The target is the helix-turn-helix DNA binding domain protein from Rogerhendrixvirus.

Target sequence: MSRPLEVRLQEYLNHGRRTAEQLLLIANTMDERFPTESQTAELRATAKVQQIVADDLEKLLRGEELQGWKIEGVIPE

Starting antibody Fv, numbered sequentially along each chain: VH: QVQLVQSGGGVVQPGRSLKLSCLASGYTFTSYFMNWVKQRPGRGLEWIGRISIDKGATHYNQDFKDRFTISRDKSKNTLYLQMNSLRPEDTAVYYCARDRFGSLNDWGQGTLVTVSS VL: DIQMTQSPSTLSASVGDRVTITCKASENVDLFLSWYQQKPGKAPKLLIYGASIQATGVPSRFSGSGSGTDFTLTISSLQPDDFATYYCGQGYDPPQTFGQGTKVEVK

In silico complex, binder last:
Amino acid sequence: MSRPLEVRLQEYLNHGRRTAEQLLLIANTMDERFPTESQTAELRATAKVQQIVADDLEKLLRGEELQGWKIEGVIPE
Amino acid sequence: QVQLVQSGGGVVQPGRSLKLSCLASGYTFTSYFMNWVKQRPGRGLEWIGRISIDKGATHYNQDFKDRFTISRDKSKNTLYLQMNSLRPEDTAVYYCARDRFGSLNDWGQGTLVTVSS
Amino acid sequence: DIQMTQSPSTLSASVGDRVTITCKASENVDLFLSWYQQKPGKAPKLLIYGASIQATGVPSRFSGSGSGTDFTLTISSLQPDDFATYYCGQGYDPPQTFGQGTKVEVK
């Protein structure tokens, strides 16, 4: 018996949020320990993208439309 | 695509010097720390040091600090390791590596240095 | 200096086995723990950074866990391509240091 798709997608988004949090913790620690040498811009951008993906997936799971897209021809019940 | 292409190795006698090169491409060279790592034949990994490419600030493993110097040329996208007063125990493969996300994400192919009488 | 101790030093395994390698730091390294794979004649390859985050392109069978001083690399189902030497490394406090390596070889 396979687990429901919605459950698996929720697990995926939860993992993505945790990853984004860990990336920010790493970036903050690098900046705190090496404030004149640290270069964390890419790391922070990676975390932000991960957060955006998680937010968008969460909206889709709630039945919300994503900003900038439409699903034409689909008839809601 | 990130590439780190190394050169400058060879066989030298004890007491001599060598300068290793690592040519970087496929990313913004000045945005990262770059590292040198030593691996003796059949042994583990030993960190030599790193440099902030943008600012030139360096950190060294104390075991190498007196004899090895890390530098770079930003206009040539090239990292260097100057090795002086070479000893037989310096016989190893030397890697350059890009520091990204607090780890060594991209590695050069390695340069063999052999120090023998 | 922060000492990194891996165990075991050598591990014999078969394809399909679950493989676990541990790494212990002598001092807190926070999340700044990485795992590398190295095959003979090749440069090391990053597998895991931030203790648990897979590097780009790394198969999902590789996972990392832990924080602070005790860390684990797990290969959920060993594949033929996975016979190699594995190193942990800390990037928290210079000098950066590595474990002594764990050779995973064919049983």

Every structure and outcome here is a computer prediction, with nothing measured in a lab.

## Design 1: VH 101

Swapping F to M at position 101 of VH ranks worse than the starting antibody, which remains the incumbent, or best design so far. In CDR-H3, the phenylalanine lies against target E42 and L43. Methionine keeps L43 and reaches target I26 but lets go of E42. In this setting, a flat, rigid ring may cover the helix better than a flexible chain does.

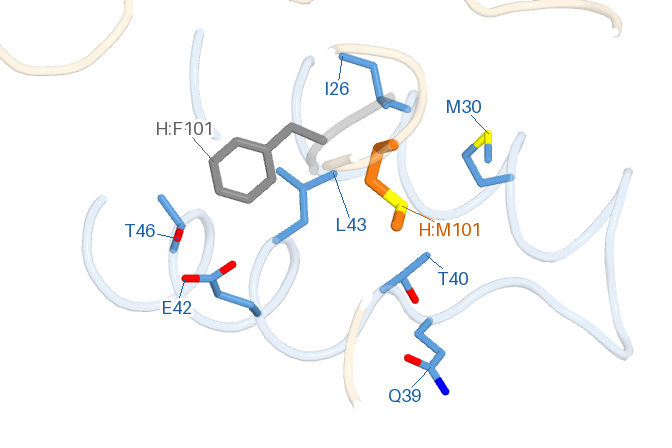
F to M at VH position 101, with the old side chain gray, the new one orange, and target residues including I26, E42 and L43 blue. Only one of the repeated predictions is pictured each time, with dashes for its possible hydrogen bonds; the text follows the consensus of the predictions, so the two can differ.

## Design 2: VH 50

R to P at position 50 of VH is predicted to weaken binding and is dropped. This CDR-H2 arginine only grazes target F34 and E37, yet with proline the model cannot settle on a pose. Proline restricts the backbone and lacks an amide hydrogen, so it may disturb the structure supporting the loop.

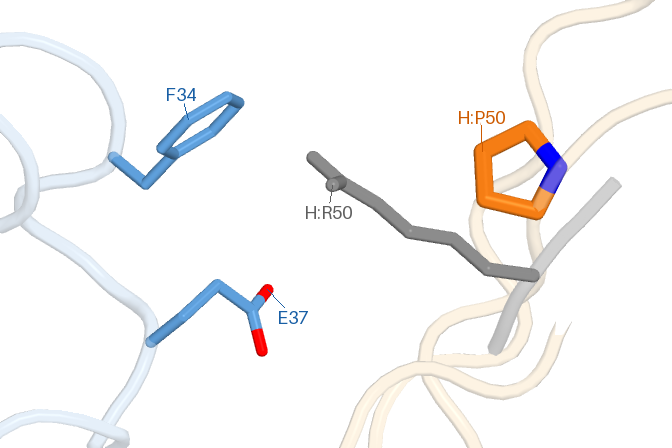
R to P at VH position 50, beside target F34 and E37.

## Design 3: VH 31

With S to G at position 31 of VH, predicted affinity is about the same, and the incumbent stays. Either residue in this CDR-H1 position merely brushes target Q39. Elsewhere, VH H59 gains contact with target F34 and a hydrogen bond to target E37, a reminder that extra contacts need not improve a prediction.

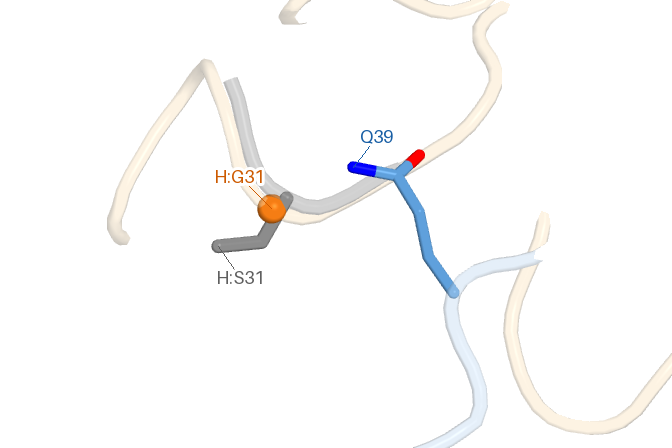
S to G at VH position 31, near target Q39.

## Design 4: VH 32

Changing Y to L at position 32 of VH is expected to hurt, so tyrosine stays. The CDR-H1 tyrosine rests against target E42 and hydrogen bonds to it, while its backbone bonds to target Q39. Leucine, which has no hydroxyl, simply leans on Q39.

The effects spread. VH T30 loses its backbone bond to target Q39, VH A57 leaves target E37, and VL Y49 leaves target L23, although VL I53 picks up target Q22. Tyrosine's reach and polar tip probably help seat the antibody.

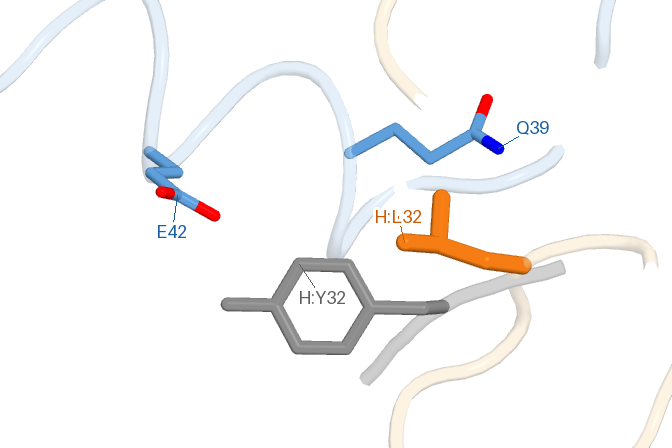
Y to L at VH position 32, with target Q39 and E42.

## Design 5: VH 100

R to Q at position 100 of VH makes the antibody less likely to bind, by the model, and is not kept. The CDR-H3 arginine lies along target E42 and forms a salt bridge with it. Shorter, uncharged glutamine only skims target E42 and L43. Neighbouring VH F101 also loses E42, and VH A57 loses target E37. A long, positive side chain appears well suited to this acidic spot.

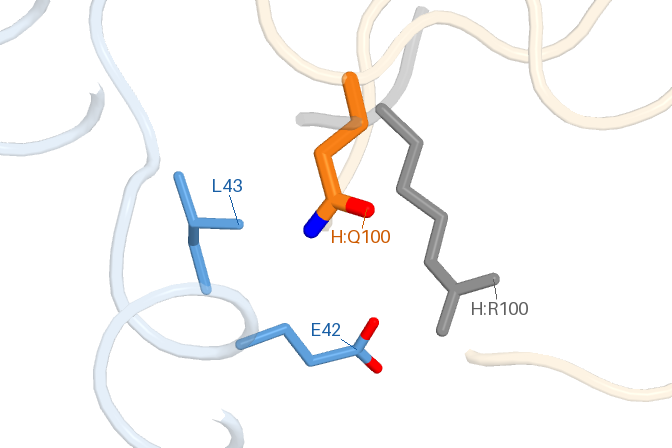
R to Q at VH position 100, with target E42 and L43.

## Design 6: VH 50, VL 30 and VL 53

This design combines R to H at position 50 of VH with D to I at position 30 and I to P at position 53 of VL. It ranks worse, and the incumbent stands.

VH H50 has no stable contact where arginine grazed the target. VL I30 trades a faint touch on target T29 for packing against target L25, while VL P53 holds target L23 but gives up T19. Also gone are the contacts of VH T30, VH A57 and VL P94 with target Q39, E37 and F34, respectively. These losses may outweigh the new hydrophobic contact, but no single swap can be blamed.

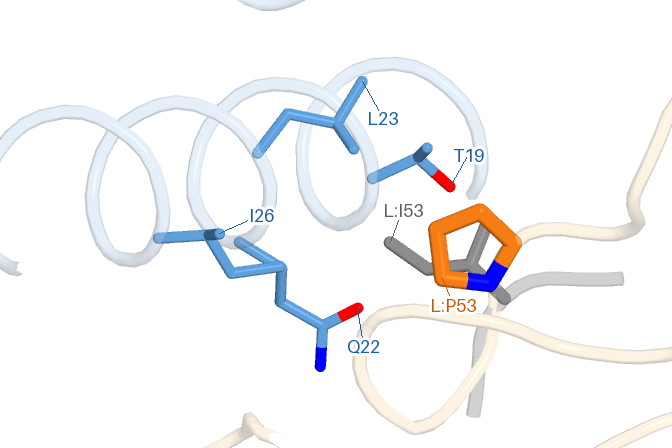
I to P at VL position 53, with target T19, Q22, L23 and I26.

## Design 7: VL 30

D to N at position 30 of VL ranks level with the incumbent and is not carried forward. Both side chains make only glancing contact with target T29 from CDR-L1. Because the swap removes a negative charge while preserving shape, that charge seems to matter little here.

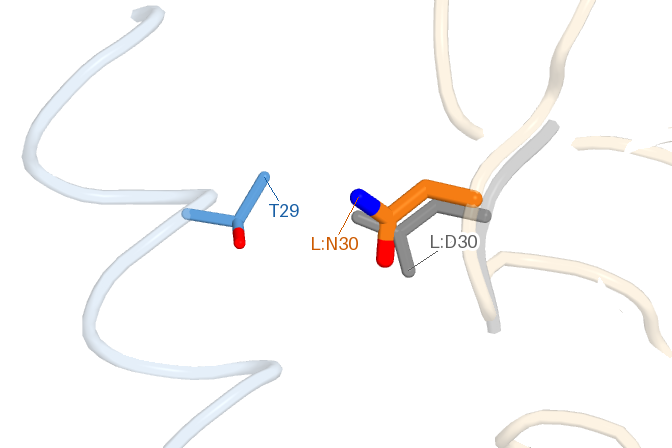
D to N at VL position 30, near target T29.

## Design 8: VL 32

Swapping F to L at position 32 of VL is predicted to strengthen binding, and this design becomes the incumbent. The CDR-L1 phenylalanine touches target I26, T29 and M30, whereas leucine keeps just T29 and M30.

Around it, VL D30 settles against target T29, VL I53 meets target Q22, and VH H59 hydrogen bonds to target E37. Meanwhile, VH T30 and Y32 lose their backbone bonds to target Q39, and VH K55 loses its bond to the backbone of target T36. A smaller hydrophobic side chain may let the whole antibody sit more comfortably against the helix.

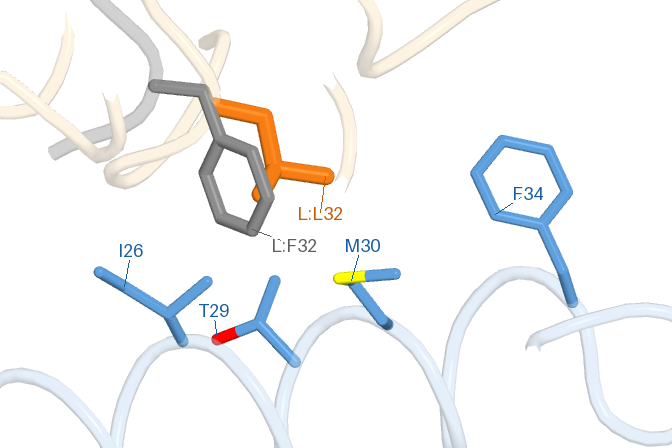
F to L at VL position 32, with target I26, T29, M30 and F34.

## Design 9: VH 59, VL 31 and VL 32

Here H to K at position 59 of VH joins L to M at position 31 and L to Y at position 32 of VL. Predicted affinity is far lower, and all are discarded.

In the incumbent, VH H59 hydrogen bonds to target E37, VL L31 covers target L25 and I26, and VL L32 covers target T29 and M30. The new design has no reliable pose to compare. Tyrosine might crowd the helix, in keeping with leucine's advantage over phenylalanine, but the other swaps could equally be responsible.

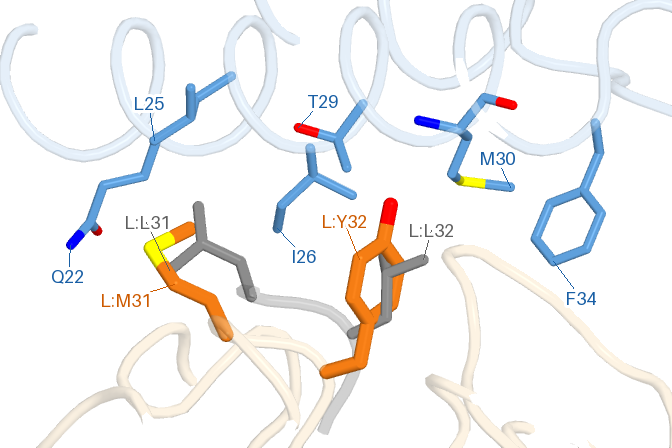
L to M at VL position 31 and L to Y at VL position 32, with target residues including L25, I26, T29 and M30.

## Design 10: VL 49, 50 and 94

VL takes Y to G at position 49, G to R at position 50 and P to Y at position 94. The result ranks far worse, leaving the incumbent in place.

Before the swaps, framework residue VL Y49 rests on target L23, the VL G50 backbone hydrogen bonds to target Q22, and VL P94 meets target F34. Afterwards, the model cannot place the antibody with confidence. Removing a ring and adding a bulky charge beside a largely hydrophobic helix face could be costly, though the individual effects cannot be separated.

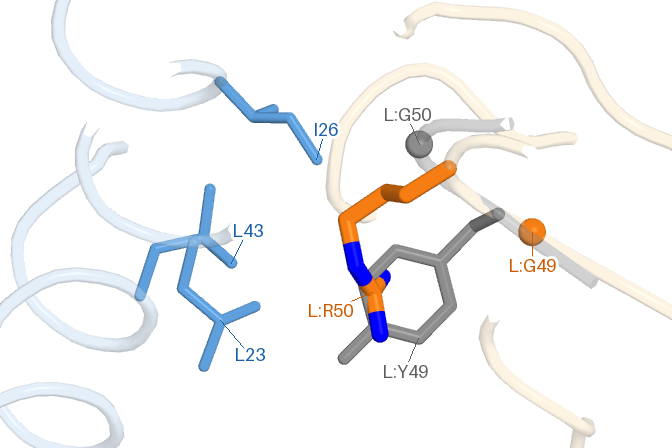
Y to G at VL position 49 and G to R at VL position 50, with target L23, I26 and L43.

## Design 11: VL 53

I to L at position 53 of VL is expected neither to help nor to hurt, so isoleucine stays. From CDR-L2, it contacts target Q22 and L23, and leucine adds target T19 and I26. The wider footprint earns nothing, suggesting that either branched hydrophobic side chain serves this patch adequately.

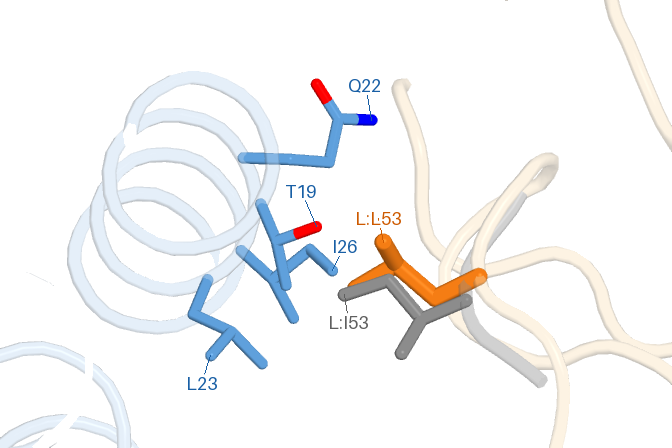
I to L at VL position 53, with target T19, Q22, L23 and I26.

## Design 12: VL 29

After V to I at position 29 of VL, the antibody is about as likely to bind, by the model, and the incumbent holds. Neither residue makes lasting contact with the target. VH K55 regains its hydrogen bond to the backbone of target T36, without evident benefit.

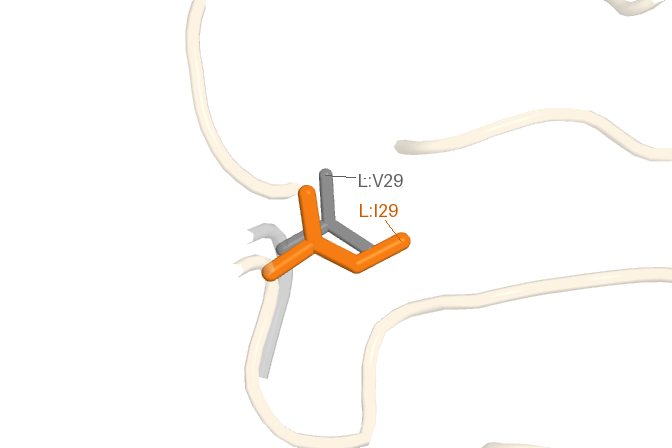
V to I at VL position 29, with no target residue close enough to draw.

## Design 13: VH 102

G to S at position 102 of VH leaves predicted affinity essentially unchanged, and the incumbent is retained. The CDR-H3 glycine hardly reaches target M30, while serine's small side chain fits against it. However, VL Y92 loses target T29 and VL P94 loses target F34, so gain and loss may cancel.

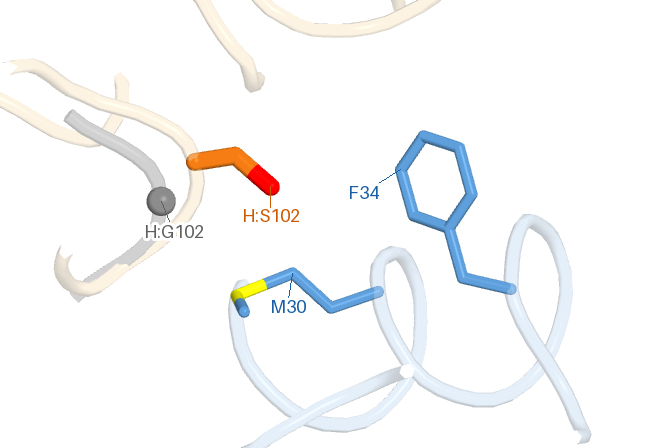
G to S at VH position 102, with target M30 and F34.

## Design 14: VH 102, VL 91 and VL 94

G to S at position 102 of VH now comes with G to S at position 91 and P to F at position 94 of VL. The combination ranks better and becomes the incumbent.

VH S102 again meets target M30. In CDR-L3, VL S91 only brushes target F34, as glycine did, and VL F94 takes over proline's contact with F34. VH H59 gains packing against target E37, while VL Y92 loses target T29. Pairing aromatic rings is a plausible benefit. Since the VH swap alone is neutral, the VL swaps probably contribute, but neither is tested separately.

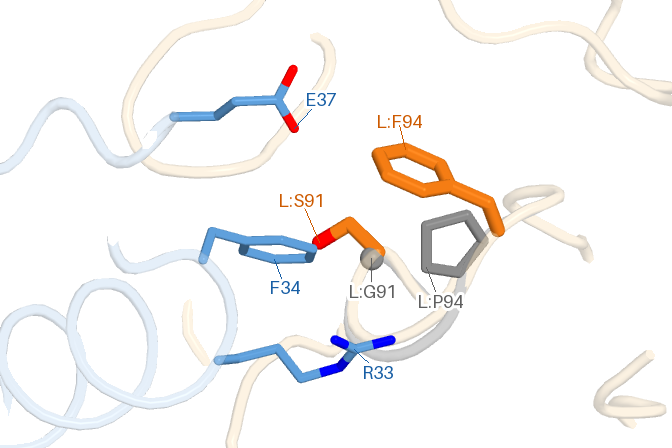
G to S at VL position 91 and P to F at VL position 94, with target R33, F34 and E37.

## Design 15: VH 57

A to K at position 57 of VH ranks about the same and is not adopted. The CDR-H2 alanine has no consistent target contact in the incumbent, whereas lysine lies against target E37 and forms a salt bridge. VH R50 and H59 already engage that glutamate, so another partner may add too little to repay the cost of ordering a flexible lysine and stripping away its water.

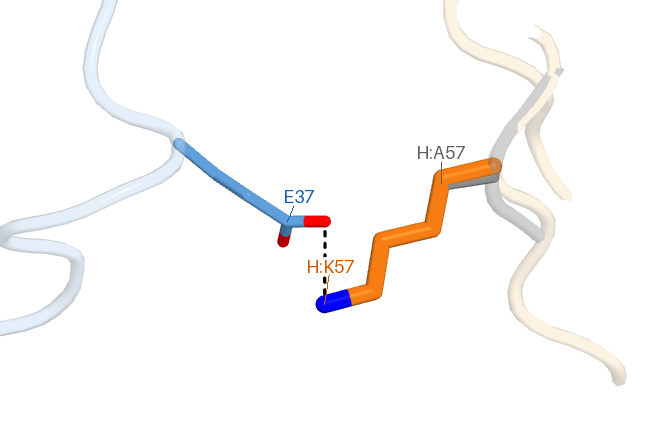
A to K at VH position 57, beside target E37.

## Design 16: VH 57, VH 101 and VL 30

A to K at position 57 and F to M at position 101 of VH accompany D to K at position 30 of VL. Predicted binding hardly shifts, and the incumbent remains.

VH K57 touches target E37, this time without a salt bridge. VH M101 keeps target L43 but loses E42. VL K30 rests on target T29 as aspartate did, and VL Y92 regains T29. Methionine alone ranks worse in the starting antibody, so either the lysines or the swaps adopted since may offset its cost.

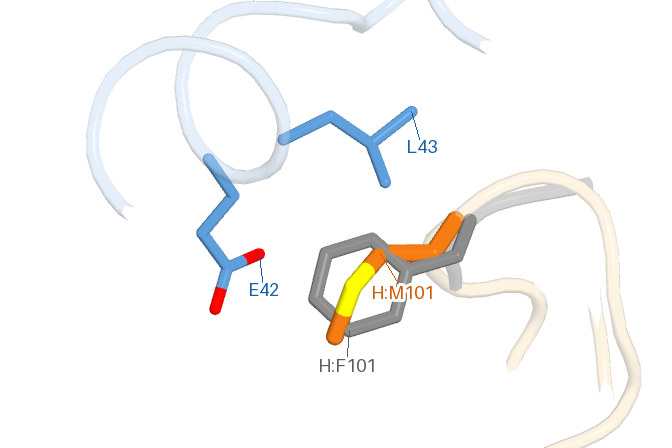
F to M at VH position 101, with target E42 and L43.

## The final design

The best overall is design 14, which carries G to S at position 102 of VH, plus F to L at position 32, G to S at position 91 and P to F at position 94 of VL. It ranks far better than the start, and the model is moderately confident in its interface.

Final sequence: VH: QVQLVQSGGGVVQPGRSLKLSCLASGYTFTSYFMNWVKQRPGRGLEWIGRISIDKGATHYNQDFKDRFTISRDKSKNTLYLQMNSLRPEDTAVYYCARDRFSSLNDWGQGTLVTVSS VL: DIQMTQSPSTLSASVGDRVTITCKASENVDLLLSWYQQKPGKAPKLLIYGASIQATGVPSRFSGSGSGTDFTLTISSLQPDDFATYYCGQSYDFPQTFGQGTKVEVK

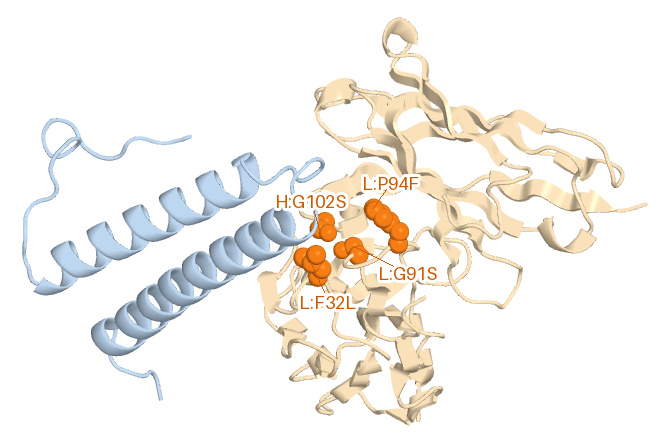
The final complex, with the target pale blue, the antibody pale orange, and side chains that differ from the start as orange spheres.

## What this target wants

Along the target helix from T19 to R33, the predictions favor hydrophobic side chains that fit closely: VL L31, Y49 and I53, with leucine an equal alternative at 53 and preferred over phenylalanine at VL 32. Polar contacts flank them, as the VL G50 backbone and VL S52 hydrogen bond to target Q22, and VL Y92 and D93 hold target R33. Phenylalanine at VL 94, against target F34, is favored as part of a set with serines at VL 91 and VH 102.

At the target's acidic residues, the predictions favor hydrogen bond donors and positive charge. VH Y32 and R100 engage target E42, with VH F101 alongside on target L43, while VH R50 and H59 engage target E37. Adding lysine at VH 57 brings no predicted gain, and charge at VL 30 seems unimportant.

The predictions argue against removing the polar partners of target E42 or putting proline at VH 50. The steepest predicted losses follow combined swaps involving VL 31 and 32 or VL 49 and 50, so these positions are best explored one at a time.